# Designing a nanobody against 8-oxo-dGTP diphosphatase

The target is an 8-oxo-dGTP diphosphatase from Alphaproteobacteria. The site of interest is a helix with its neighbouring loops and a short stretch of strand.

Target sequence: MTPSDNSATHFPVSIKGVIVHDGRVVLLRNERQEWELPGGKLELSESPTACLAREIAEELNISVEIDAVLDSWVYAIAPGINVLIVTYGCRVNGLGGMAISHEHKELATFALHDVAELNMPPGYKASIHAWAARLARETA

Starting nanobody sequence: EVQLVESGGGLVQTGDSLRLSCAASGSDSRFAVMAWFRQAPGKQRELVARVHSDGRTYYADFAKVRFTISRDTAKQTVYLQMSSLRPEDTAVYYCAVFTDRPAYWGQGTQVTVSS

Modelled complex:
Amino acid sequence: MTPSDNSATHFPVSIKGVIVHDGRVVLLRNERQEWELPGGKLELSESPTACLAREIAEELNISVEIDAVLDSWVYAIAPGINVLIVTYGCRVNGLGGMAISHEHKELATFALHDVAELNMPPGYKASIHAWAARLARETA
Amino acid sequence: EVQLVESGGGLVQTGDSLRLSCAASGSDSRFAVMAWFRQAPGKQRELVARVHSDGRTYYADFAKVRFTISRDTAKQTVYLQMSSLRPEDTAVYYCAVFTDRPAYWGQGTQVTVSS
């Protein structure tokens, strides 16, 4: 018998966005007391960019322009539980009206130089630095 | 460019039903997700329901029993059937469309539910 579950391609995909404005990145604090990028689970019949725009509207009540894919990796949340993370750079004109819509999450912005010390997966940190570097080159 | 036109709002009594419609025009891409949001006075805008291009639907907890979202892909139109309306449903209801581009929002339609 071939192990069909070993050939399965079914596990969650989470689409995350890096939003940087005035040298600060937008982050959410989850129930595990970790900082994470805004975004969420990709649903069937939805493109990654539509998913990200939707999740940001739902979580933060703002609209963003979705730009480049920054990175992707498999994040092992727990034994046997894996999520494919895909990160995008996002652009905003401002954060006016931004407010968190979930009671159990916290919303904060952090100066880019403070990101390294945050309790946050290294892949998110790498994505933040990659996007920030790209934005800095555009203004140089 | 996409324009969204909401209709069907108005003043109704507690217990009444309303059907909201939102027609999208000028589309140059398929809409992945069509949604209704609402904003009550002094409150933040919140999701009511969304429907994906494959017909899957998702509802806020307050809407799960009393509201039904649907879409007509041929007409590029999304509907919100609201039943058993309560005064706390009083809000401006906004249509939203999420694509591969920035989200599109309608101007909103007022729903007022009196006792």
């Amino acid at each position: 018998m071939t192990p069909s579950d070993n050939s399965a391609t079914h596990f969650p995909v989470s689409i995350k966005g890096v939003i940087v404005h005035d040298g600060r990145v937008v982050l959410l604090r989850n129930e595990r007391q970790e900082w994470e990028l805004p975004g969420g689970k990709l649903e069937l019949s939805e493109s990654p960019t539509a998913c990200l725009a939707r999740e940001i509207a739902e979580e933060l009540n703002i609209s963003v322009e979705i730009d480049a894919v920054l990175d992707s990796w498999v994040y092992a949340i727990a034994p046997g539980i894996n999520v494919l993370i895909v990160t995008y750079g996002c652009r905003v004109n401002g954060l006016g009206g931004m407010a968190i819509s979930h009671e159990h999450k916290e919303l904060a912005t952090f100066a880019l130089h403070d990101v390294a010390e945050l309790n946050m997966p290294p892949g998110y940190k790498a994505s933040i630095h990659a996007w920030a570097a790209r934005l800095a080159r555009e203004t140089a | 460019e996409v324009q969204l036109v909401e209709s069907g709002g108005g003043l109704v009594q507690t217990g009444d039903s309303l059907r909201l419609s939102c027609a999208a025009s000028g589309s140059d891409s398929r809409f992945a997700v069509m949604a209704w949001f609402r904003q009550a006075p002094g409150k933040q805008r919140e999701l009511v329901a969304r429907v994906h291009s494959d017909g899957r639907t998702y509802y806020a907890d307050f809407a799960k029993v009393r509201f039904t979202i649907s879409r007509d892909t041929a007409k590029q139109t999304v509907y919100l059937q609201m039943s058993s309306l309560r005064p706390e449903d009083t809000a401006v209801y906004y249509c939203a469309v999420f694509t591969d581009r920035p989200a599109y929002w309608g101007q909103g339609t007022q729903v007022t539910v009196s006792s």

On the target, the loop from Glu43 to Ser47 leads into the helix bearing Thr49 to Glu58. Residues from Asn61 to Ile66, with Ala99 and Ile100, complete the site. The binder has three variable loops, CDR1 to CDR3, on a framework, and numbering is sequential along each chain, with no antibody scheme applied.

All structures and binding outcomes here are computed, and none has been checked by experiment. Each variant is built on, and compared with, the best design so far, called the working design.

## Asparagine in place of Asp54, leucine in place of Tyr58

For the Asn54 and Leu58 variant, the predicted strength of binding shrinks. CDR2 gives up a negative charge and an aromatic ring. Neither the starting design nor the variant can be placed reliably on the target, so contacts cannot explain the loss.

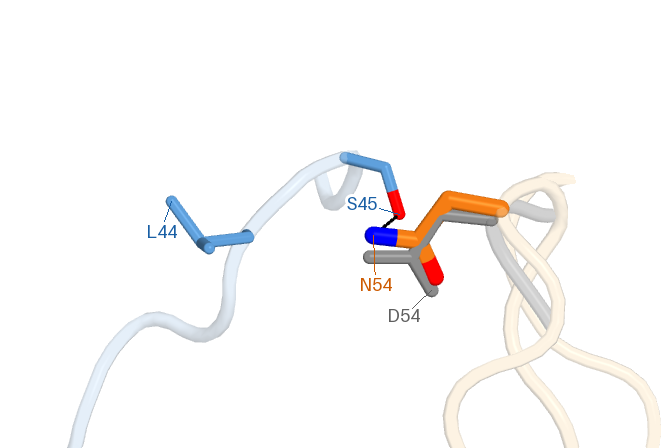
Asparagine (orange) in place of binder Asp54 (gray), with target Leu44 and Ser45 (blue). These views use one predicted model apiece and draw its polar contacts as dashes; a bond that most other predictions lack is treated as absent in the text.

## Tyrosine in place of Asp54, aspartate in place of Arg56

The predicted effect of this pair, judged against the working design, is a reduction in binding. CDR2 gains a bulky ring at position 54 and reverses its charge at 56. The binding geometry remains uncertain, and either substitution could be responsible.

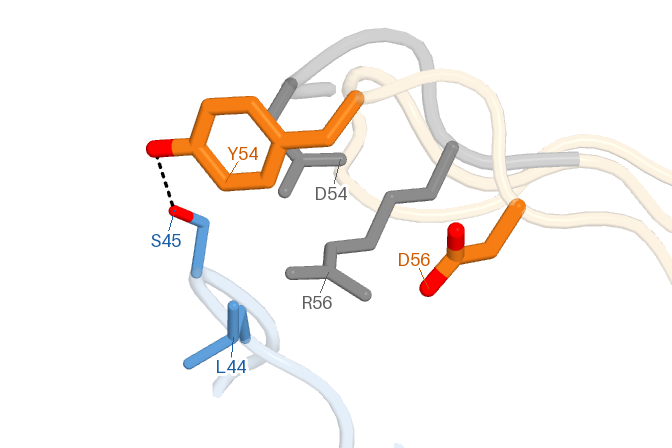
Binder substitutions Tyr54 and Asp56, with target Leu44 and Ser45.

## Proline in place of Val33, asparagine in place of Phe98

What these substitutions do to modelled binding is weaken it. Proline restricts the CDR1 backbone, while asparagine replaces a hydrophobic CDR3 ring with a small polar amide. There is no dependable complex to show which matters.

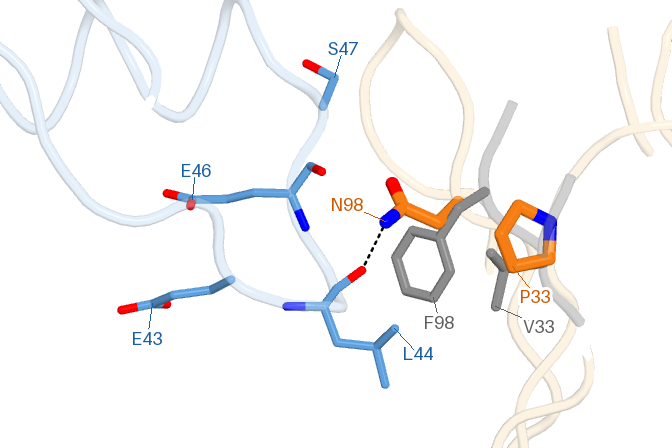
Binder substitutions Pro33 and Asn98, with target Glu43, Leu44, Glu46 and Ser47, the old binder overlaid on the new pose.

## Phenylalanine in place of Arg56, tyrosine in place of Asp100

When Phe56 and Tyr100 are introduced into the working design, predicted binding is weakened. Two charged side chains, in CDR2 and CDR3, become aromatic, and the added ring surface does not settle the binder into a clear position.

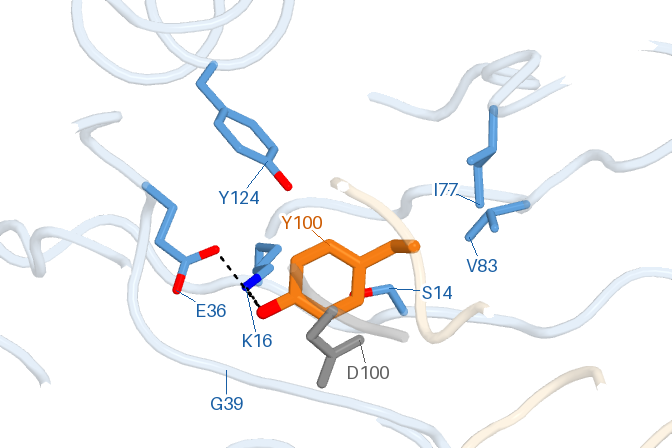
Binder substitution Tyr100, with target residues including Lys16, Glu36 and Tyr124, the old binder overlaid on the new pose.

## Alanine in place of Ser53

For the Ala53 variant, computed binding strength falls. The only change is the removal of a CDR2 hydroxyl. A lost hydrogen bond is conceivable, but the placement is too uncertain to establish one.

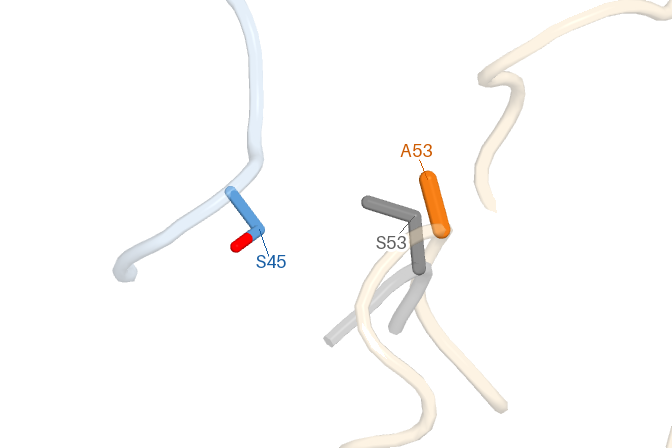
Alanine in place of binder Ser53, with target Ser45.

## Tyrosine in place of His52, tryptophan in place of Phe98

The expected effect of Tyr52 with Trp98 is a reduction in binding. Both binder positions stay aromatic but grow larger. With no trustworthy pose, we cannot tell whether size is the problem.

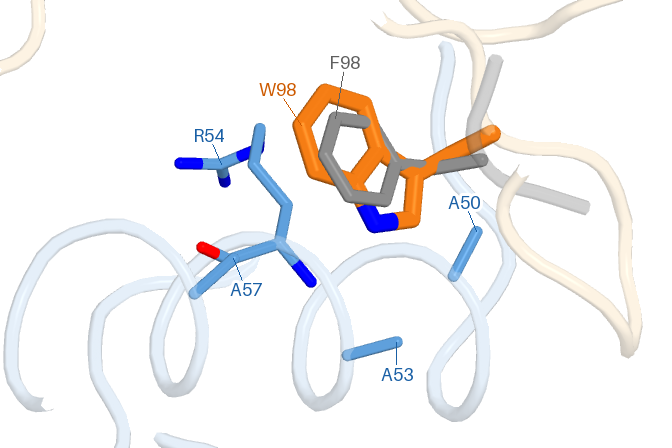
Binder substitution Trp98, with target Ala50, Ala53, Arg54 and Ala57.

## Isoleucine in place of Phe98

What Ile98 does to predicted binding is weaken it. This single substitution keeps the binder position hydrophobic but exchanges a flat ring for a branched chain. Hydrophobicity alone thus seems insufficient here, although the contacts are unresolved.

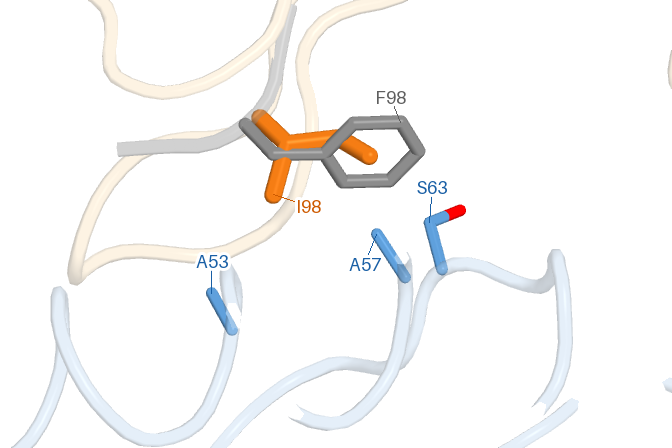
Binder substitution Ile98, with target Ala53, Ala57 and Ser63, the old binder overlaid on the new pose.

## Tyrosine in place of Ala32, lysine in place of Arg101

When Tyr32 and Lys101 enter the working design, predicted binding is improved. The complex now has a well-defined geometry. In CDR1, Tyr32 rests against target Glu46, Ser47 and Ala50, where loop meets helix, while Lys101 in CDR3 makes no consistent contact.

The ring plausibly supplies surface that alanine lacks, but neither substitution is tested alone. Both are carried forward.

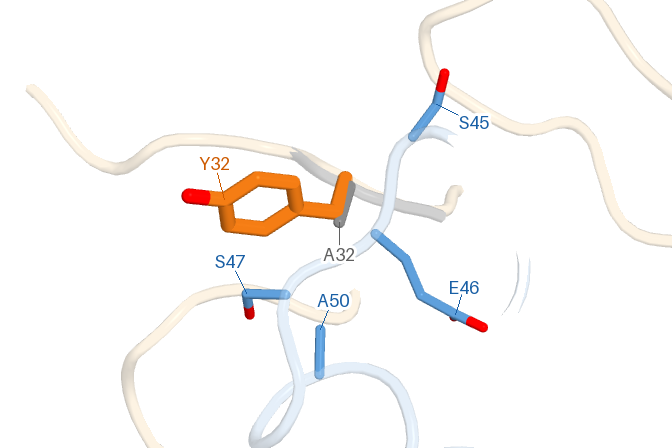
Binder substitution Tyr32, with target Ser45, Glu46, Ser47 and Ala50.

## Glutamate in place of Arg50, tyrosine in place of Phe98

For the Glu50 and Tyr98 variant, predicted binding strength shrinks sharply. Beforehand, binder Arg50 forms a salt bridge with target Glu58 and lies against target Arg54 despite their like charges. Binder Phe98 covers target Ala53, Arg54 and Ala57.

The variant loses its defined pose. Glutamate may repel target Glu58, and tyrosine's hydroxyl may suit the alanine patch poorly.

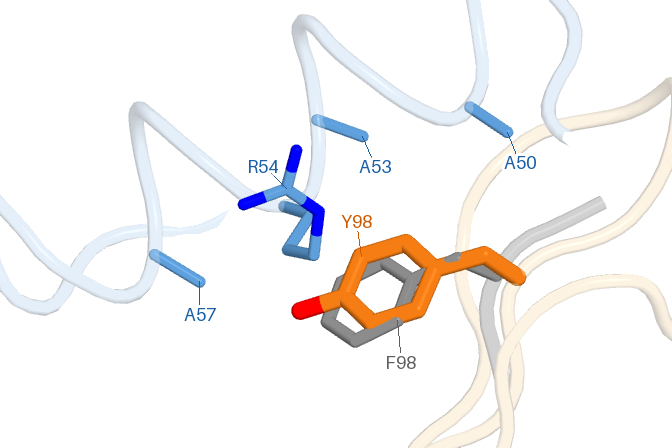
Binder substitution Tyr98, overlaid on the earlier pose, with target Ala50, Ala53, Arg54 and Ala57.

## Arginine in place of His52

The effect of Arg52 on modelled binding is a large reduction. Binder His52 sits against target Glu43, so a positive charge might look attractive, yet the variant cannot be placed reliably. The position probably favors a compact ring, or cannot tolerate another cation near binder Arg50 and Arg56.

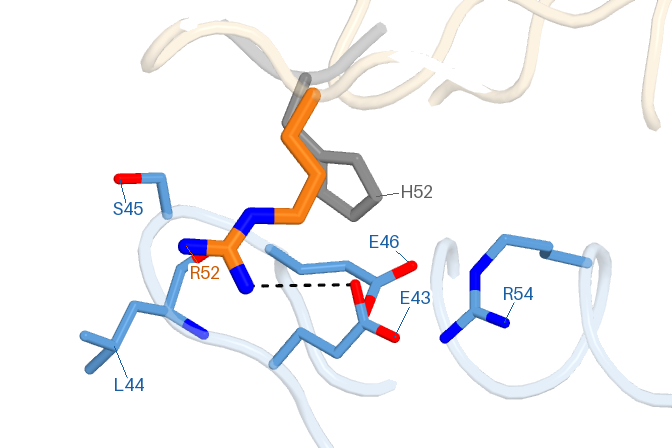
Binder substitution Arg52, with target Glu43 to Glu46 and Arg54.

## Glutamate in place of Phe98, phenylalanine in place of Thr99

What this pair does to predicted binding is weaken it greatly. In the working design, Phe98 lies on the target helix and Thr99 grazes target Thr49 and Ala50. The variant has no settled orientation. A carboxylate over target Ala53 and Ala57 is likely to be costly, and a ring one position along does not appear to compensate.

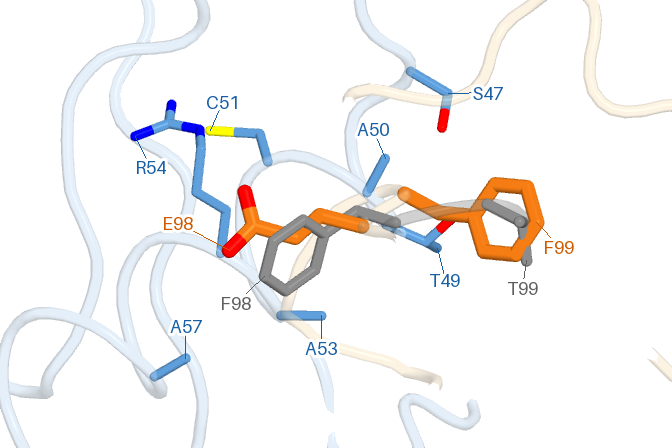
Binder substitutions Glu98 and Phe99, overlaid on the earlier pose, with target residues including Thr49, Ala50, Ala53 and Ala57.

## Threonine in place of Val33, alanine in place of Ser53

When Thr33 and Ala53 are introduced into the working design, computed binding is improved. Binder Val33 packs against target Glu46 and Arg54, which Thr33 only brushes. Binder Ser53 hydrogen-bonds to the backbone of target Ser45, whereas alanine keeps just a light contact. Binder Asp54 gains a backbone hydrogen bond to that serine, and binder Tyr32 loses its packing.

Threonine may suit its charged neighbours better, though the contacts do not clearly explain the gain. Alanine alone is unfavorable in the starting design, so its effect may depend on context or be outweighed here. Both substitutions are kept.

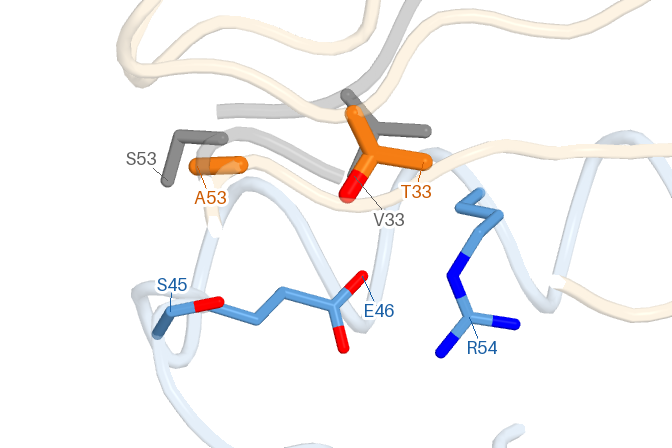
Binder substitutions Thr33 and Ala53, with target Ser45, Glu46 and Arg54.

## Threonine in place of Asp54, tyrosine in place of Arg56

For the Thr54 and Tyr56 variant, expected binding strength drops steeply. Before the change, binder Asp54 contacts target Ser45, while binder Arg56 forms a salt bridge with target Glu43 and leans on Leu44. Afterwards the pose is indeterminate. Tyrosine cannot reproduce that charge pair, which may account for part of the loss.

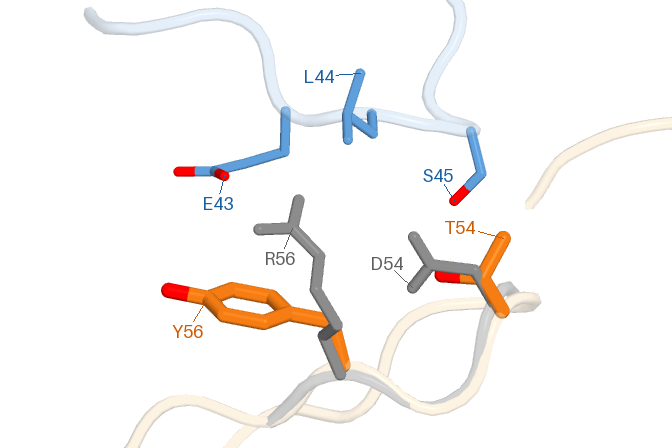
Binder substitutions Thr54 and Tyr56, overlaid on the earlier pose, with target Glu43, Leu44 and Ser45.

## Alanine in place of Pro102

The effect of Ala102 on predicted binding is a large improvement. Binder Pro102 has no lasting target contact, and alanine only skims target Ala53, Val64 and Glu65. The larger change is next door, where binder Lys101 gains a salt bridge with target Glu65 and a backbone-to-backbone hydrogen bond with target Ile66.

Removing the proline ring probably lets CDR3 adjust to the target strand, so a substitution can act through its neighbour. Ala102 joins the working design.

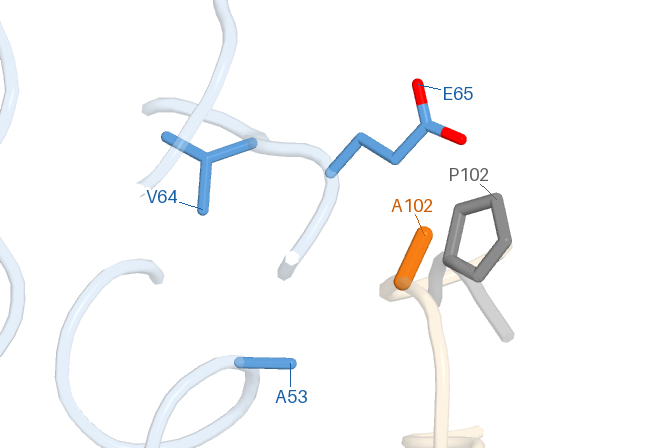
Alanine in place of binder Pro102, with target Ala53, Val64 and Glu65.

## Threonine in place of Ala53, leucine in place of Asp100

What these binder substitutions do to modelled binding is weaken it severely. Binder Ala53 lightly touches target Ser45, and binder Asp100 hydrogen-bonds to target Ser47 and, through its backbone, to Thr49. No reliable pose survives. Leucine has no polar side chain to offer Ser47, and threonine may crowd the target loop.

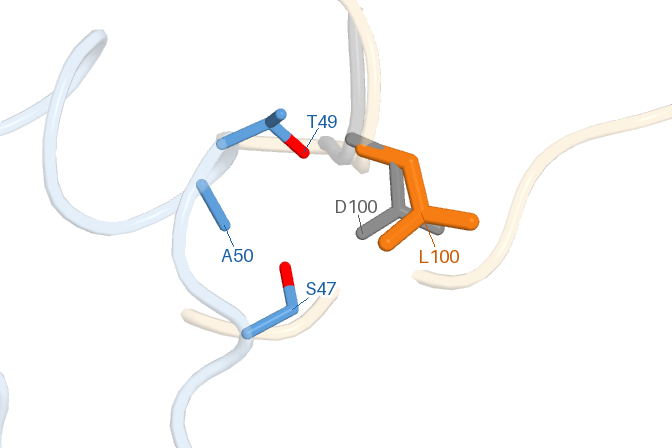
Binder substitution Leu100, with target Ser47, Thr49 and Ala50.

## Proline in place of Asp54, threonine in place of Asp100

When Pro54 and Thr100 enter the working design, predicted binding is greatly weakened. The two binder aspartates contact target Ser45, Ser47 and Thr49, and without them the placement becomes uncertain. Proline may distort CDR2, while threonine lacks the negative charge often favored near the start of a helix.

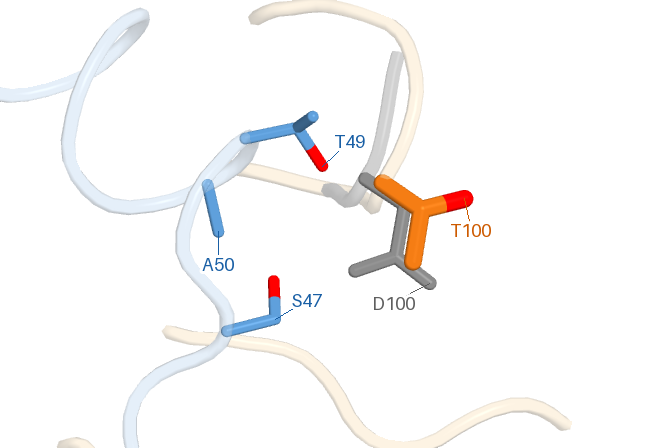
Binder substitution Thr100, with target Ser47, Thr49 and Ala50.

## Tyrosine in place of Thr33, threonine in place of Lys101

For the Tyr33 and Thr101 variant, computed binding strength shrinks markedly, and the pose is no longer defined. Threonine cannot replace lysine's salt bridge to target Glu65. Tyrosine may also be too large where binder Thr33 just reaches target Glu46 and Arg54.

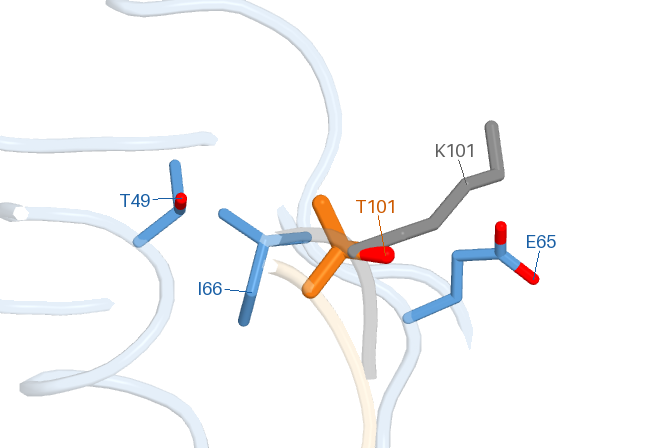
Binder substitution Thr101, with target Thr49, Glu65 and Ile66.

## Leucine in place of Thr99, serine in place of Asp100

The predicted effect of Leu99 with Ser100 is a reduction in binding. Binder Thr99 brushes target Thr49, Ala50 and Ala53, while leucine reaches only Ala50. Binder Ser100 keeps the backbone hydrogen bond to target Thr49 and adds one to the backbone of Ala50, but loses the bond to Ser47.

The salt bridge from binder Lys101 to target Glu65 also disappears. These losses plausibly outweigh the new bond, and the working design stands.

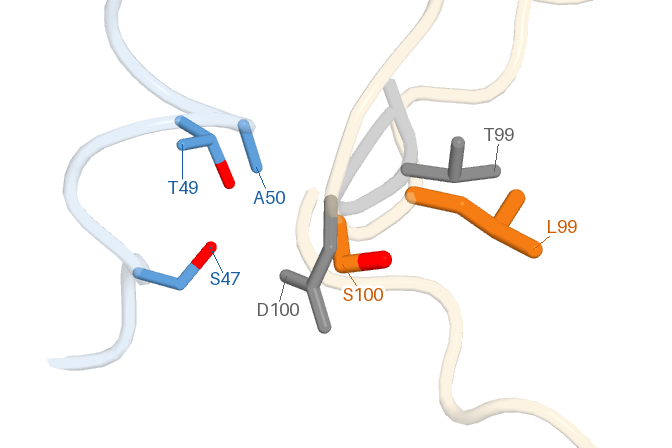
Binder substitutions Leu99 and Ser100, with target Ser47, Thr49 and Ala50.

## What the target wants from a binder

The best design carries Tyr32, Thr33, Ala53, Lys101 and Ala102. Its interface is modelled with confidence, and its predicted binding is far better than that of the start.

Final sequence: EVQLVESGGGLVQTGDSLRLSCAASGSDSRFYTMAWFRQAPGKQRELVARVHADGRTYYADFAKVRFTISRDTAKQTVYLQMSSLRPEDTAVYYCAVFTDKAAYWGQGTQVTVSS

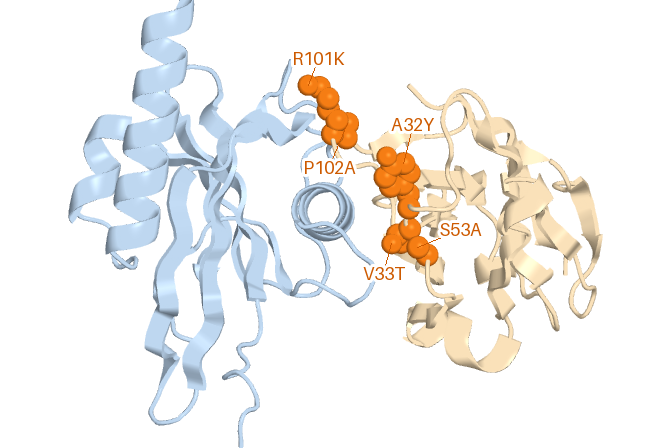
The final complex, with the target pale blue, the binder pale orange and the substituted side chains as orange spheres.

Along the target helix, the predictions favor phenylalanine at binder position 98, over target Ala53, Arg54 and Ala57, and arginine at binder position 50, paired with target Glu58. Framework Phe37, Leu47 and Trp105 extend the packing around target Ala57 and Glu58, while binder Arg45 and Trp105 hydrogen-bond to target Asn61 and Ser63, respectively.

On either side, they favor matched polar groups: binder His52 and Arg56 at target Glu43, binder Asp54 at target Ser45, binder Asp100 at target Ser47, and binder Lys101 at target Glu65 and Ile66. Small residues appear to suit binder positions 33 and 53. Many of these preferences rest on paired substitutions, and the clearest single gain is alanine in place of Pro102.

The predictions disfavor replacing binder Phe98, putting arginine at binder position 52, or removing the charges that meet the target's glutamates and the start of its helix. They favor a binder that keeps these contacts and leaves CDR3 free to reach the target strand.